Minibinder variants against a Deinococcus alkaline shock protein-related protein

The surface covered by this 78-residue minibinder consisted mainly of an exposed strand and a neighbouring helix of an alkaline shock protein-related protein from Deinococcus. All structures and binding effects described here were computed rather than measured, and they may be mistaken.

Target sequence, possibly a single domain: MATPEVDISKSVLLDIAATTLEGIEGTEIAAAPLKMGEVIRNQPGSRRPRALRVTREGQDVTVDLGLNVDYGRNLLAVSQQAQRAVRENIELMTGLKVRAVNVAVQGVCLPRGQAS

Starting binder: PSPERMAEYMRIARRMIARSEGKEPDEVNIVDVRIELDDPELDITALWIEVELPSGEIVGFLLIFYPDETVRVRMYIN

At the start, the binder's fourth strand made backbone hydrogen bonds along target V103 to L110, and the end of its first helix met target N74 and L75. Side chains from its sheet also lay against target M36, V39 and I40. Each design was compared with the template, meaning the best design up to that point, initially the starting binder.

With Y76L, the binder was predicted to hold the target more loosely. Binder Y76, in the fourth strand, had rested against target A104, and the leucine variant could not be placed reliably. A broad ring may cover the small alanine better than a branched side chain does.

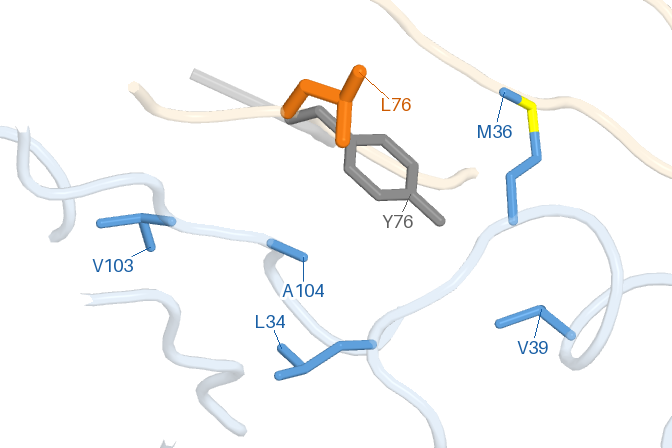
Y76L overlaid on the template pose, with the old side chain gray, the new one orange, and target residues including V103 and A104 blue. Throughout, dashed lines are the polar contacts of just the one model drawn; only those that persist from model to model count as bonds in the text.

T70Y weakened predicted binding. Binder T70, early in the fourth strand, had only grazed target C109 and L110, and no dependable complex emerged with tyrosine. Such light contacts did not explain the loss.

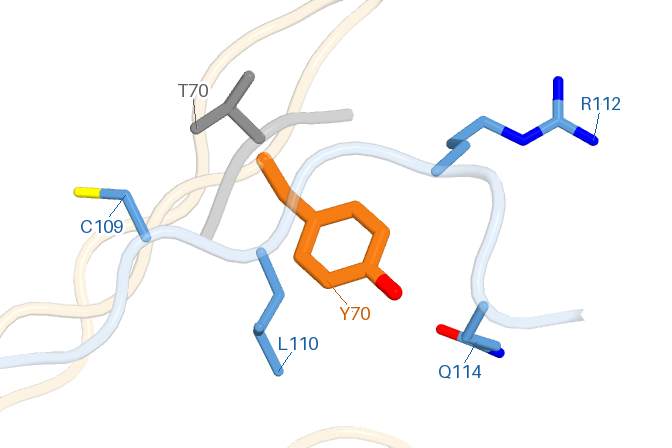
T70Y overlaid on the template pose near target C109, L110, R112 and Q114.

I77Q made the binder less sticky toward the target in the model. Binder I77, at the end of the fourth strand, had nestled against target L76, S79, Q80 and Q83 while its backbone bonded to target V103. Glutamine left the pose uncertain, perhaps because a polar amide is costly to bury where a hydrocarbon had fitted.

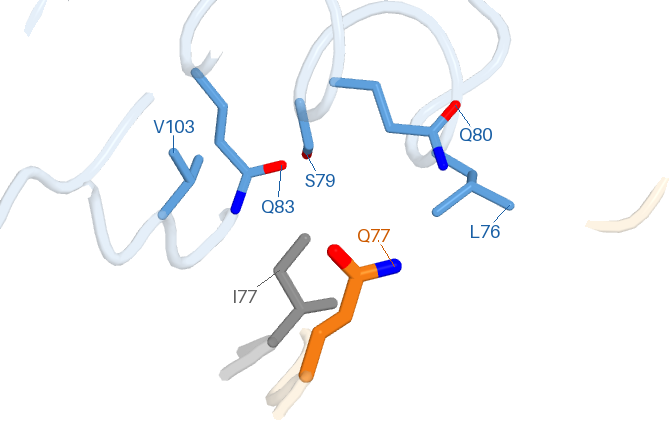
I77Q beside target L76, S79, Q80, Q83 and V103.

After V71I+M75L, the binder was expected to bind more loosely. In the fourth strand, binder V71 had paired with the backbone of target L110, while binder M75 had paired with target V105 and packed against target L75, L76 and V105. The variant had no convincing placement. Leucine may lack methionine's reach, but the two changes were not separated.

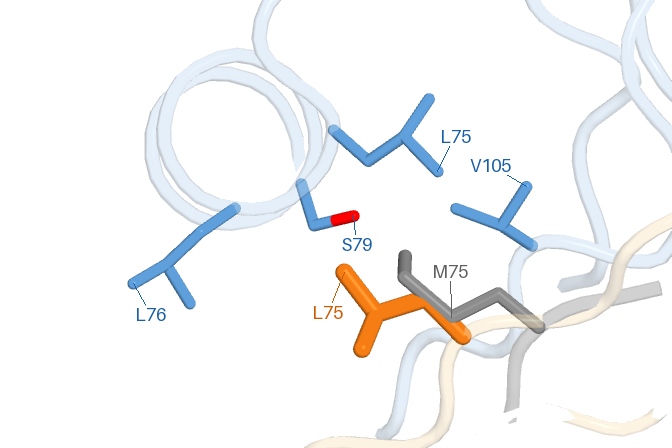
The binder's M75L change among target L75, L76, S79 and V105.

The binder carrying V73A underperformed the template in predicted binding. Binder V73, midway along the fourth strand, had shared a backbone hydrogen bond with target G107. Alanine can make the same bond, so the uncertain pose may have reflected its lower strand preference or smaller bulk.

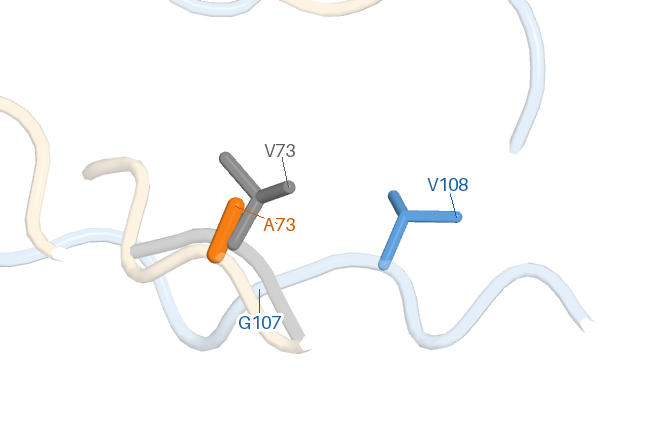
V73A overlaid on the template pose beside target G107 and V108.

Once Y76E was introduced, modelled binding was looser. The contact between the binder's tyrosine and target A104 gave way to an unresolved arrangement. Since leucine had also fallen short here, loss of the ring was a simpler inference than the added charge alone.

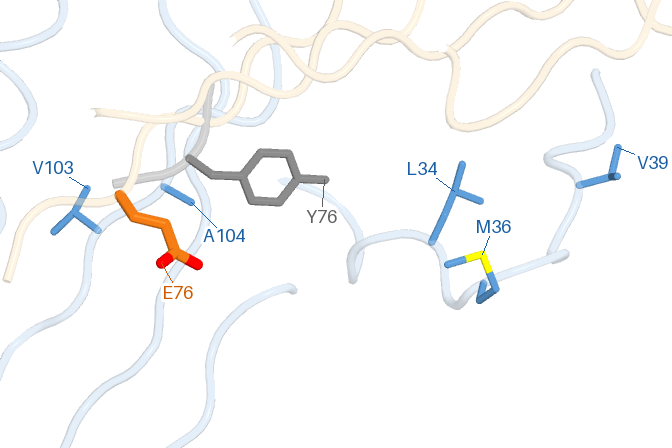
Y76E near target M36, V39, V103 and A104.

S20A improved predicted binding and was carried into the template. Binder S20, near the end of the first helix, had touched target L75 and bonded to its backbone. Alanine kept both contacts and added a backbone hydrogen bond to target L76. Removing the hydroxyl probably let the helix settle closer to these nonpolar residues.

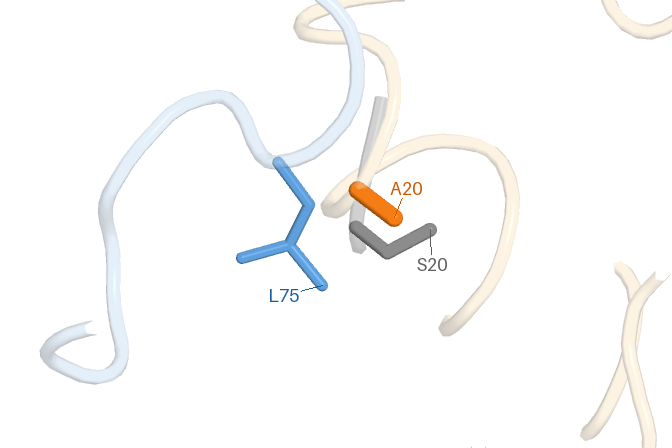
S20A against target L75.

M75F+Y76V rendered the binder far less sticky in the prediction. Binder M75 had fitted among target L75, L76 and V105, and binder Y76 had covered target A104. No trustworthy pose remained. A rigid phenylalanine might have crowded the first site while valine left the second exposed, though their shares of the loss were unknown.

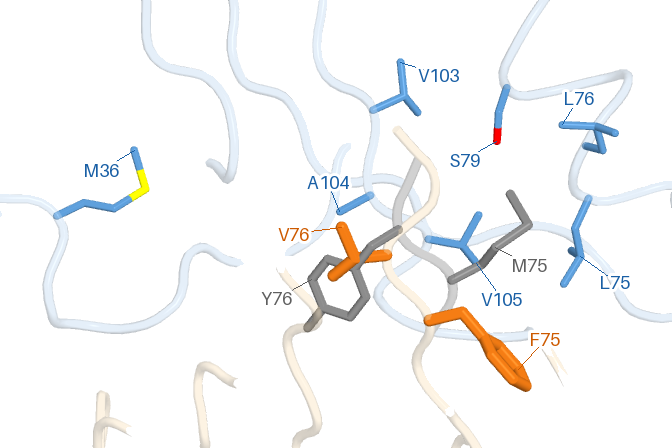
M75F+Y76V with target residues including L75, L76, A104 and V105.

After G22K, much looser binding was expected. Binder G22, in the loop after the first helix, had just brushed target N74, and the lysine variant found no clear position on the target. Glycine allows backbone angles that strain other residues, so the loop's shape may have mattered more than its contact.

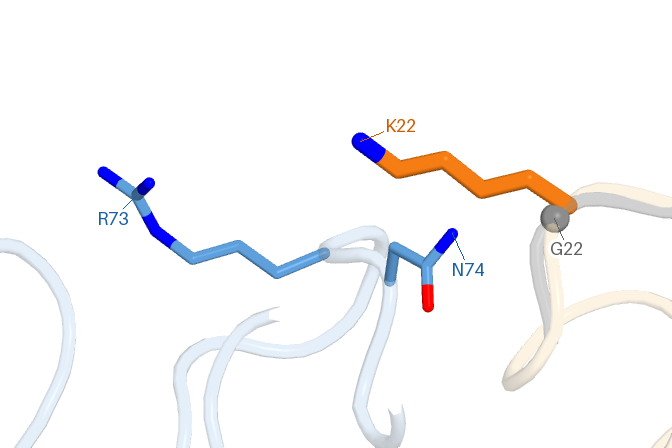
G22K overlaid on the template pose near target R73 and N74.

The design with E69L fell far below the template in computed binding. Binder E69, at the start of the fourth strand, had formed a salt bridge with target R112. Leucine cannot supply that charge pairing, which may be why the complex was no longer well defined.

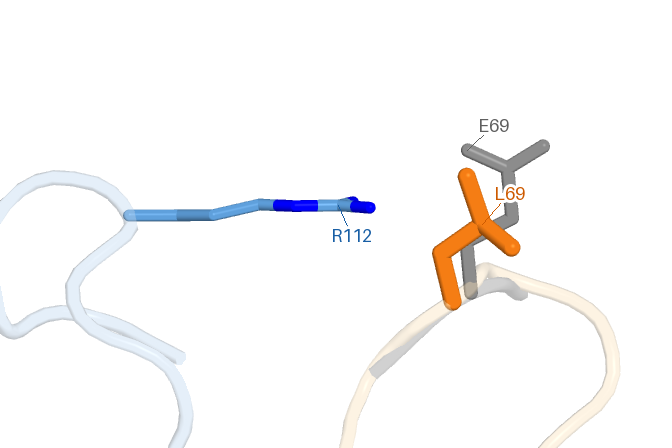
E69L overlaid on the template pose beside target R112.

With E69R+R72Y, the binder was predicted to bind much more loosely. The first change replaced the acidic partner of target R112 with a like charge, and the second altered binder R72, which had only skimmed target G107, V108 and C109. The resulting pose was unreliable. Losing the salt bridge would fit the E69L result too, but the tyrosine could also have contributed.

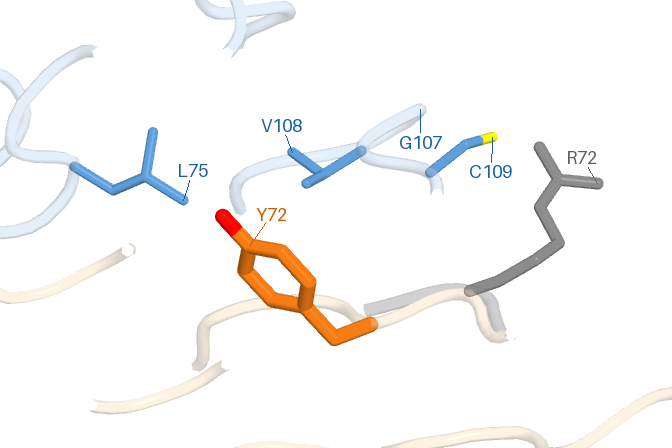
R72Y overlaid on the template pose near target L75, G107, V108 and C109.

T70Y, now tried in the template containing A20, greatly weakened predicted binding. Here binder T70 had made glancing contact with target L110 and R112, and tyrosine again gave no credible complex. The contacts offered little explanation, although a compact, strand-favoring threonine may suit this spot better than a large ring.

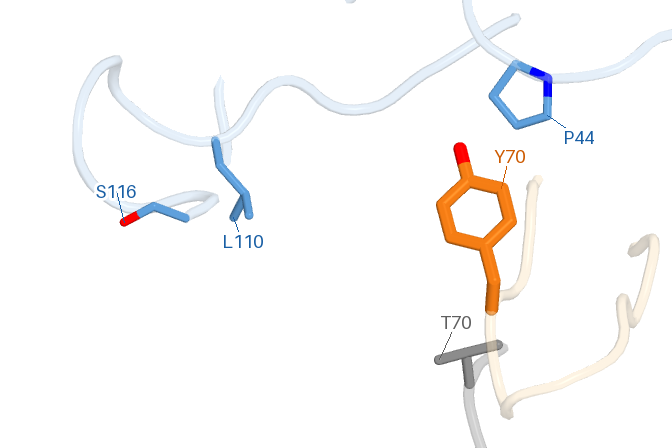
T70Y near target P44, L110 and S116.

E21K left the modelled binder much less sticky toward the target. Binder E21, at the end of the first helix, had made a backbone hydrogen bond to target N74, and the lysine variant could not be positioned with confidence. That bond need not depend on the side chain, so the charge reversal was a possible cause.

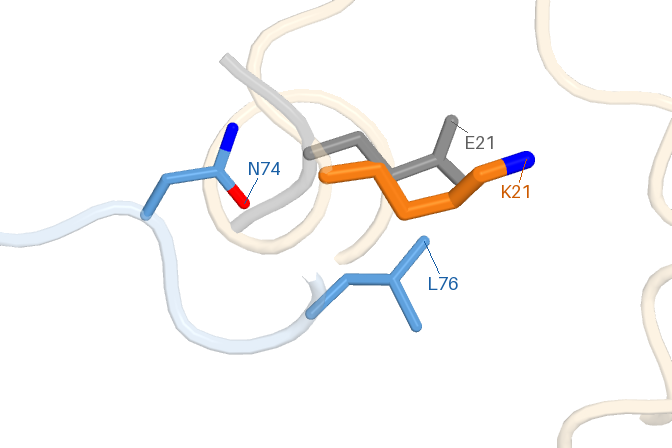
E21K beside target N74 and L76.

After R74S, the binder was expected to bind much more tightly, and this design became the template. Binder R74, in the fourth strand, had leaned on target Q106, whereas serine only lightly touched target V39, V105, Q106 and G107. The gains appeared elsewhere: binder L62 met target V39, binder Y66 met target C109, and binder R72 bonded to the backbone of target G107. Removing a long, charged side chain plausibly let the surrounding surfaces close together.

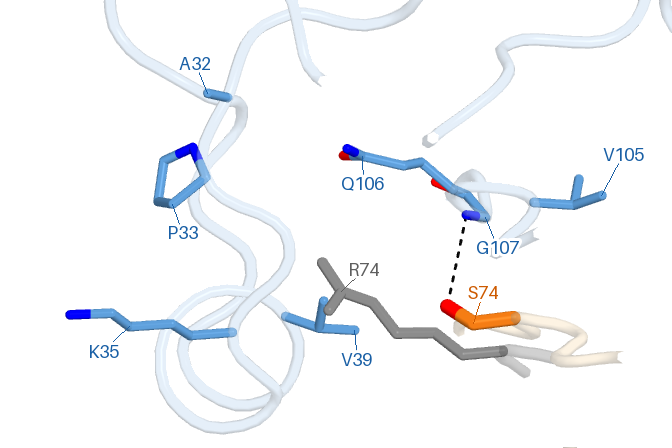
R74S with target residues including P33, K35, V39 and Q106.

The binder carrying E21D+V73L outperformed the template in predicted binding, and both changes were kept. Binder D21 retained the backbone hydrogen bond to target N74 and added packing against target L76, while binder L73 preserved the pairing with target G107. The recently gained contact of binder Y66 and hydrogen bond of binder R72 were lost. A better fit at the helix end may have outweighed those losses, but neither change was tested alone.

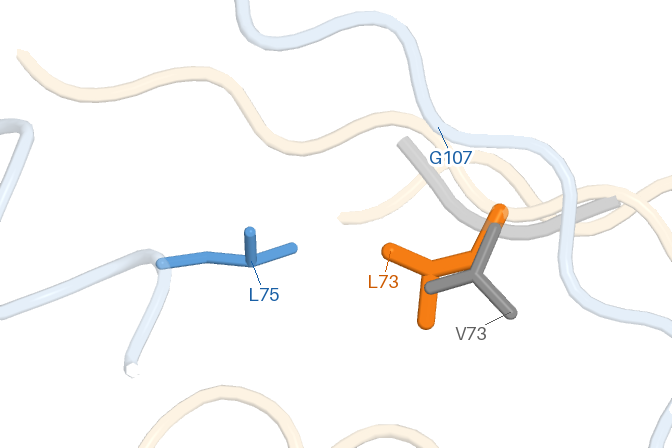
V73L beside target L75 and G107.

Once M75Y+I77Q was introduced, computed binding was far looser. Binder M75 and I77 had together covered target L75, L76, S79, Q80, Q83 and V105, and their replacements yielded no settled pose. I77Q alone had already been unfavorable in the starting binder. Tyrosine may have added crowding, though its effect was not isolated.

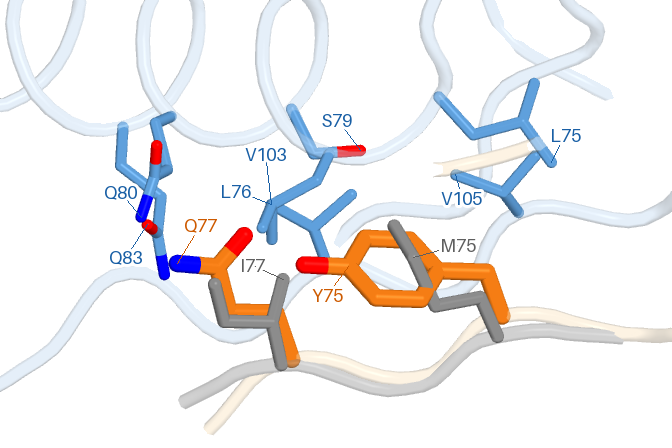
M75Y+I77Q overlaid on the template pose, with target residues including L75, L76, Q83 and V105.

L73Y weakened predicted binding. Like leucine, the binder's tyrosine paired with the backbone of target G107, and it also pressed against target L75 and Q106 through C109. Binder V71 gained packing and a backbone bond with target C109, but binder N78 lost its hydrogen bond to target N102. The ring may have shifted the strand at the expense of its far end, so that the extra contacts brought no net benefit.

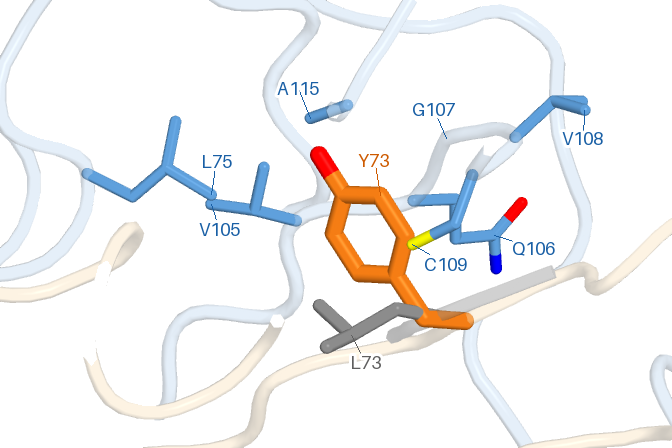
L73Y with the template binder overlaid on the new pose, near target L75 and V105 through C109.

D21N+N78L made the binder far less sticky in the model. Binder N21 kept the backbone bond to target N74 but lost the contact with target L76. At the binder's terminus, L78 kept the backbone bond to target Q83 but merely rested against target N102, where asparagine had hydrogen bonded. The missing negative charge, the lost contacts or both could have been responsible.

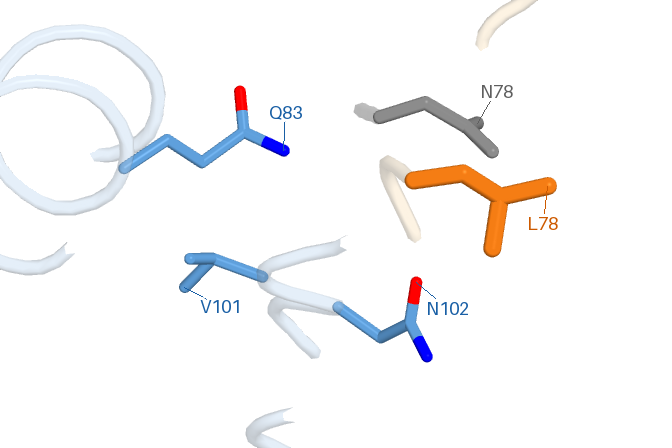
N78L beside target Q83, V101 and N102.

The best design overall was S20A+E21D+V73L+R74S. Its predicted binding was far better than that of the starting binder, and its interface was modelled with confidence.

Final binder: PSPERMAEYMRIARRMIARADGKEPDEVNIVDVRIELDDPELDITALWIEVELPSGEIVGFLLIFYPDETVRLSMYIN

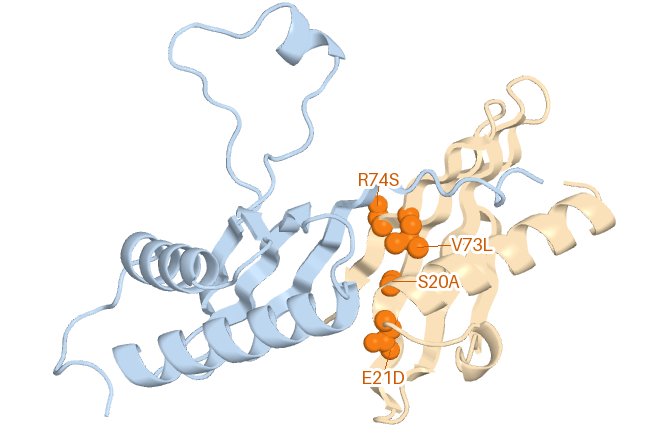
The whole final complex, with the target pale blue, the binder pale orange, and the side chains of S20A+E21D+V73L+R74S as orange spheres.

The predictions favored a binder strand paired with the backbone of target V103, V105 and G107, with nonpolar side chains reaching the adjacent target helix. On the binder, that meant a flexible methionine at 75 against target L75, L76 and V105, an isoleucine at 77 against the helix, and a tyrosine at 76 over target A104. A small serine was strongly preferred to arginine at binder position 74. Leucine at 73 and an asparagine at 78, bonded to target N102, belonged to the best combination, although neither was shown to be an improvement on its own. Where the binder's first helix met target N74 to L76, the predictions favored alanine at 20, an acidic residue at 21 and glycine at 22. They also favored keeping glutamate at binder position 69, which had paired with target R112 in earlier templates.

The binder changes to avoid, on these predictions, were tyrosine at 70 or 73, alanine at 73, lysine at 21 or 22, glutamine at 77, loss of the ring at 76 and loss of the acid at 69. Every design that replaced binder M75 also did worse, though always with a second change present.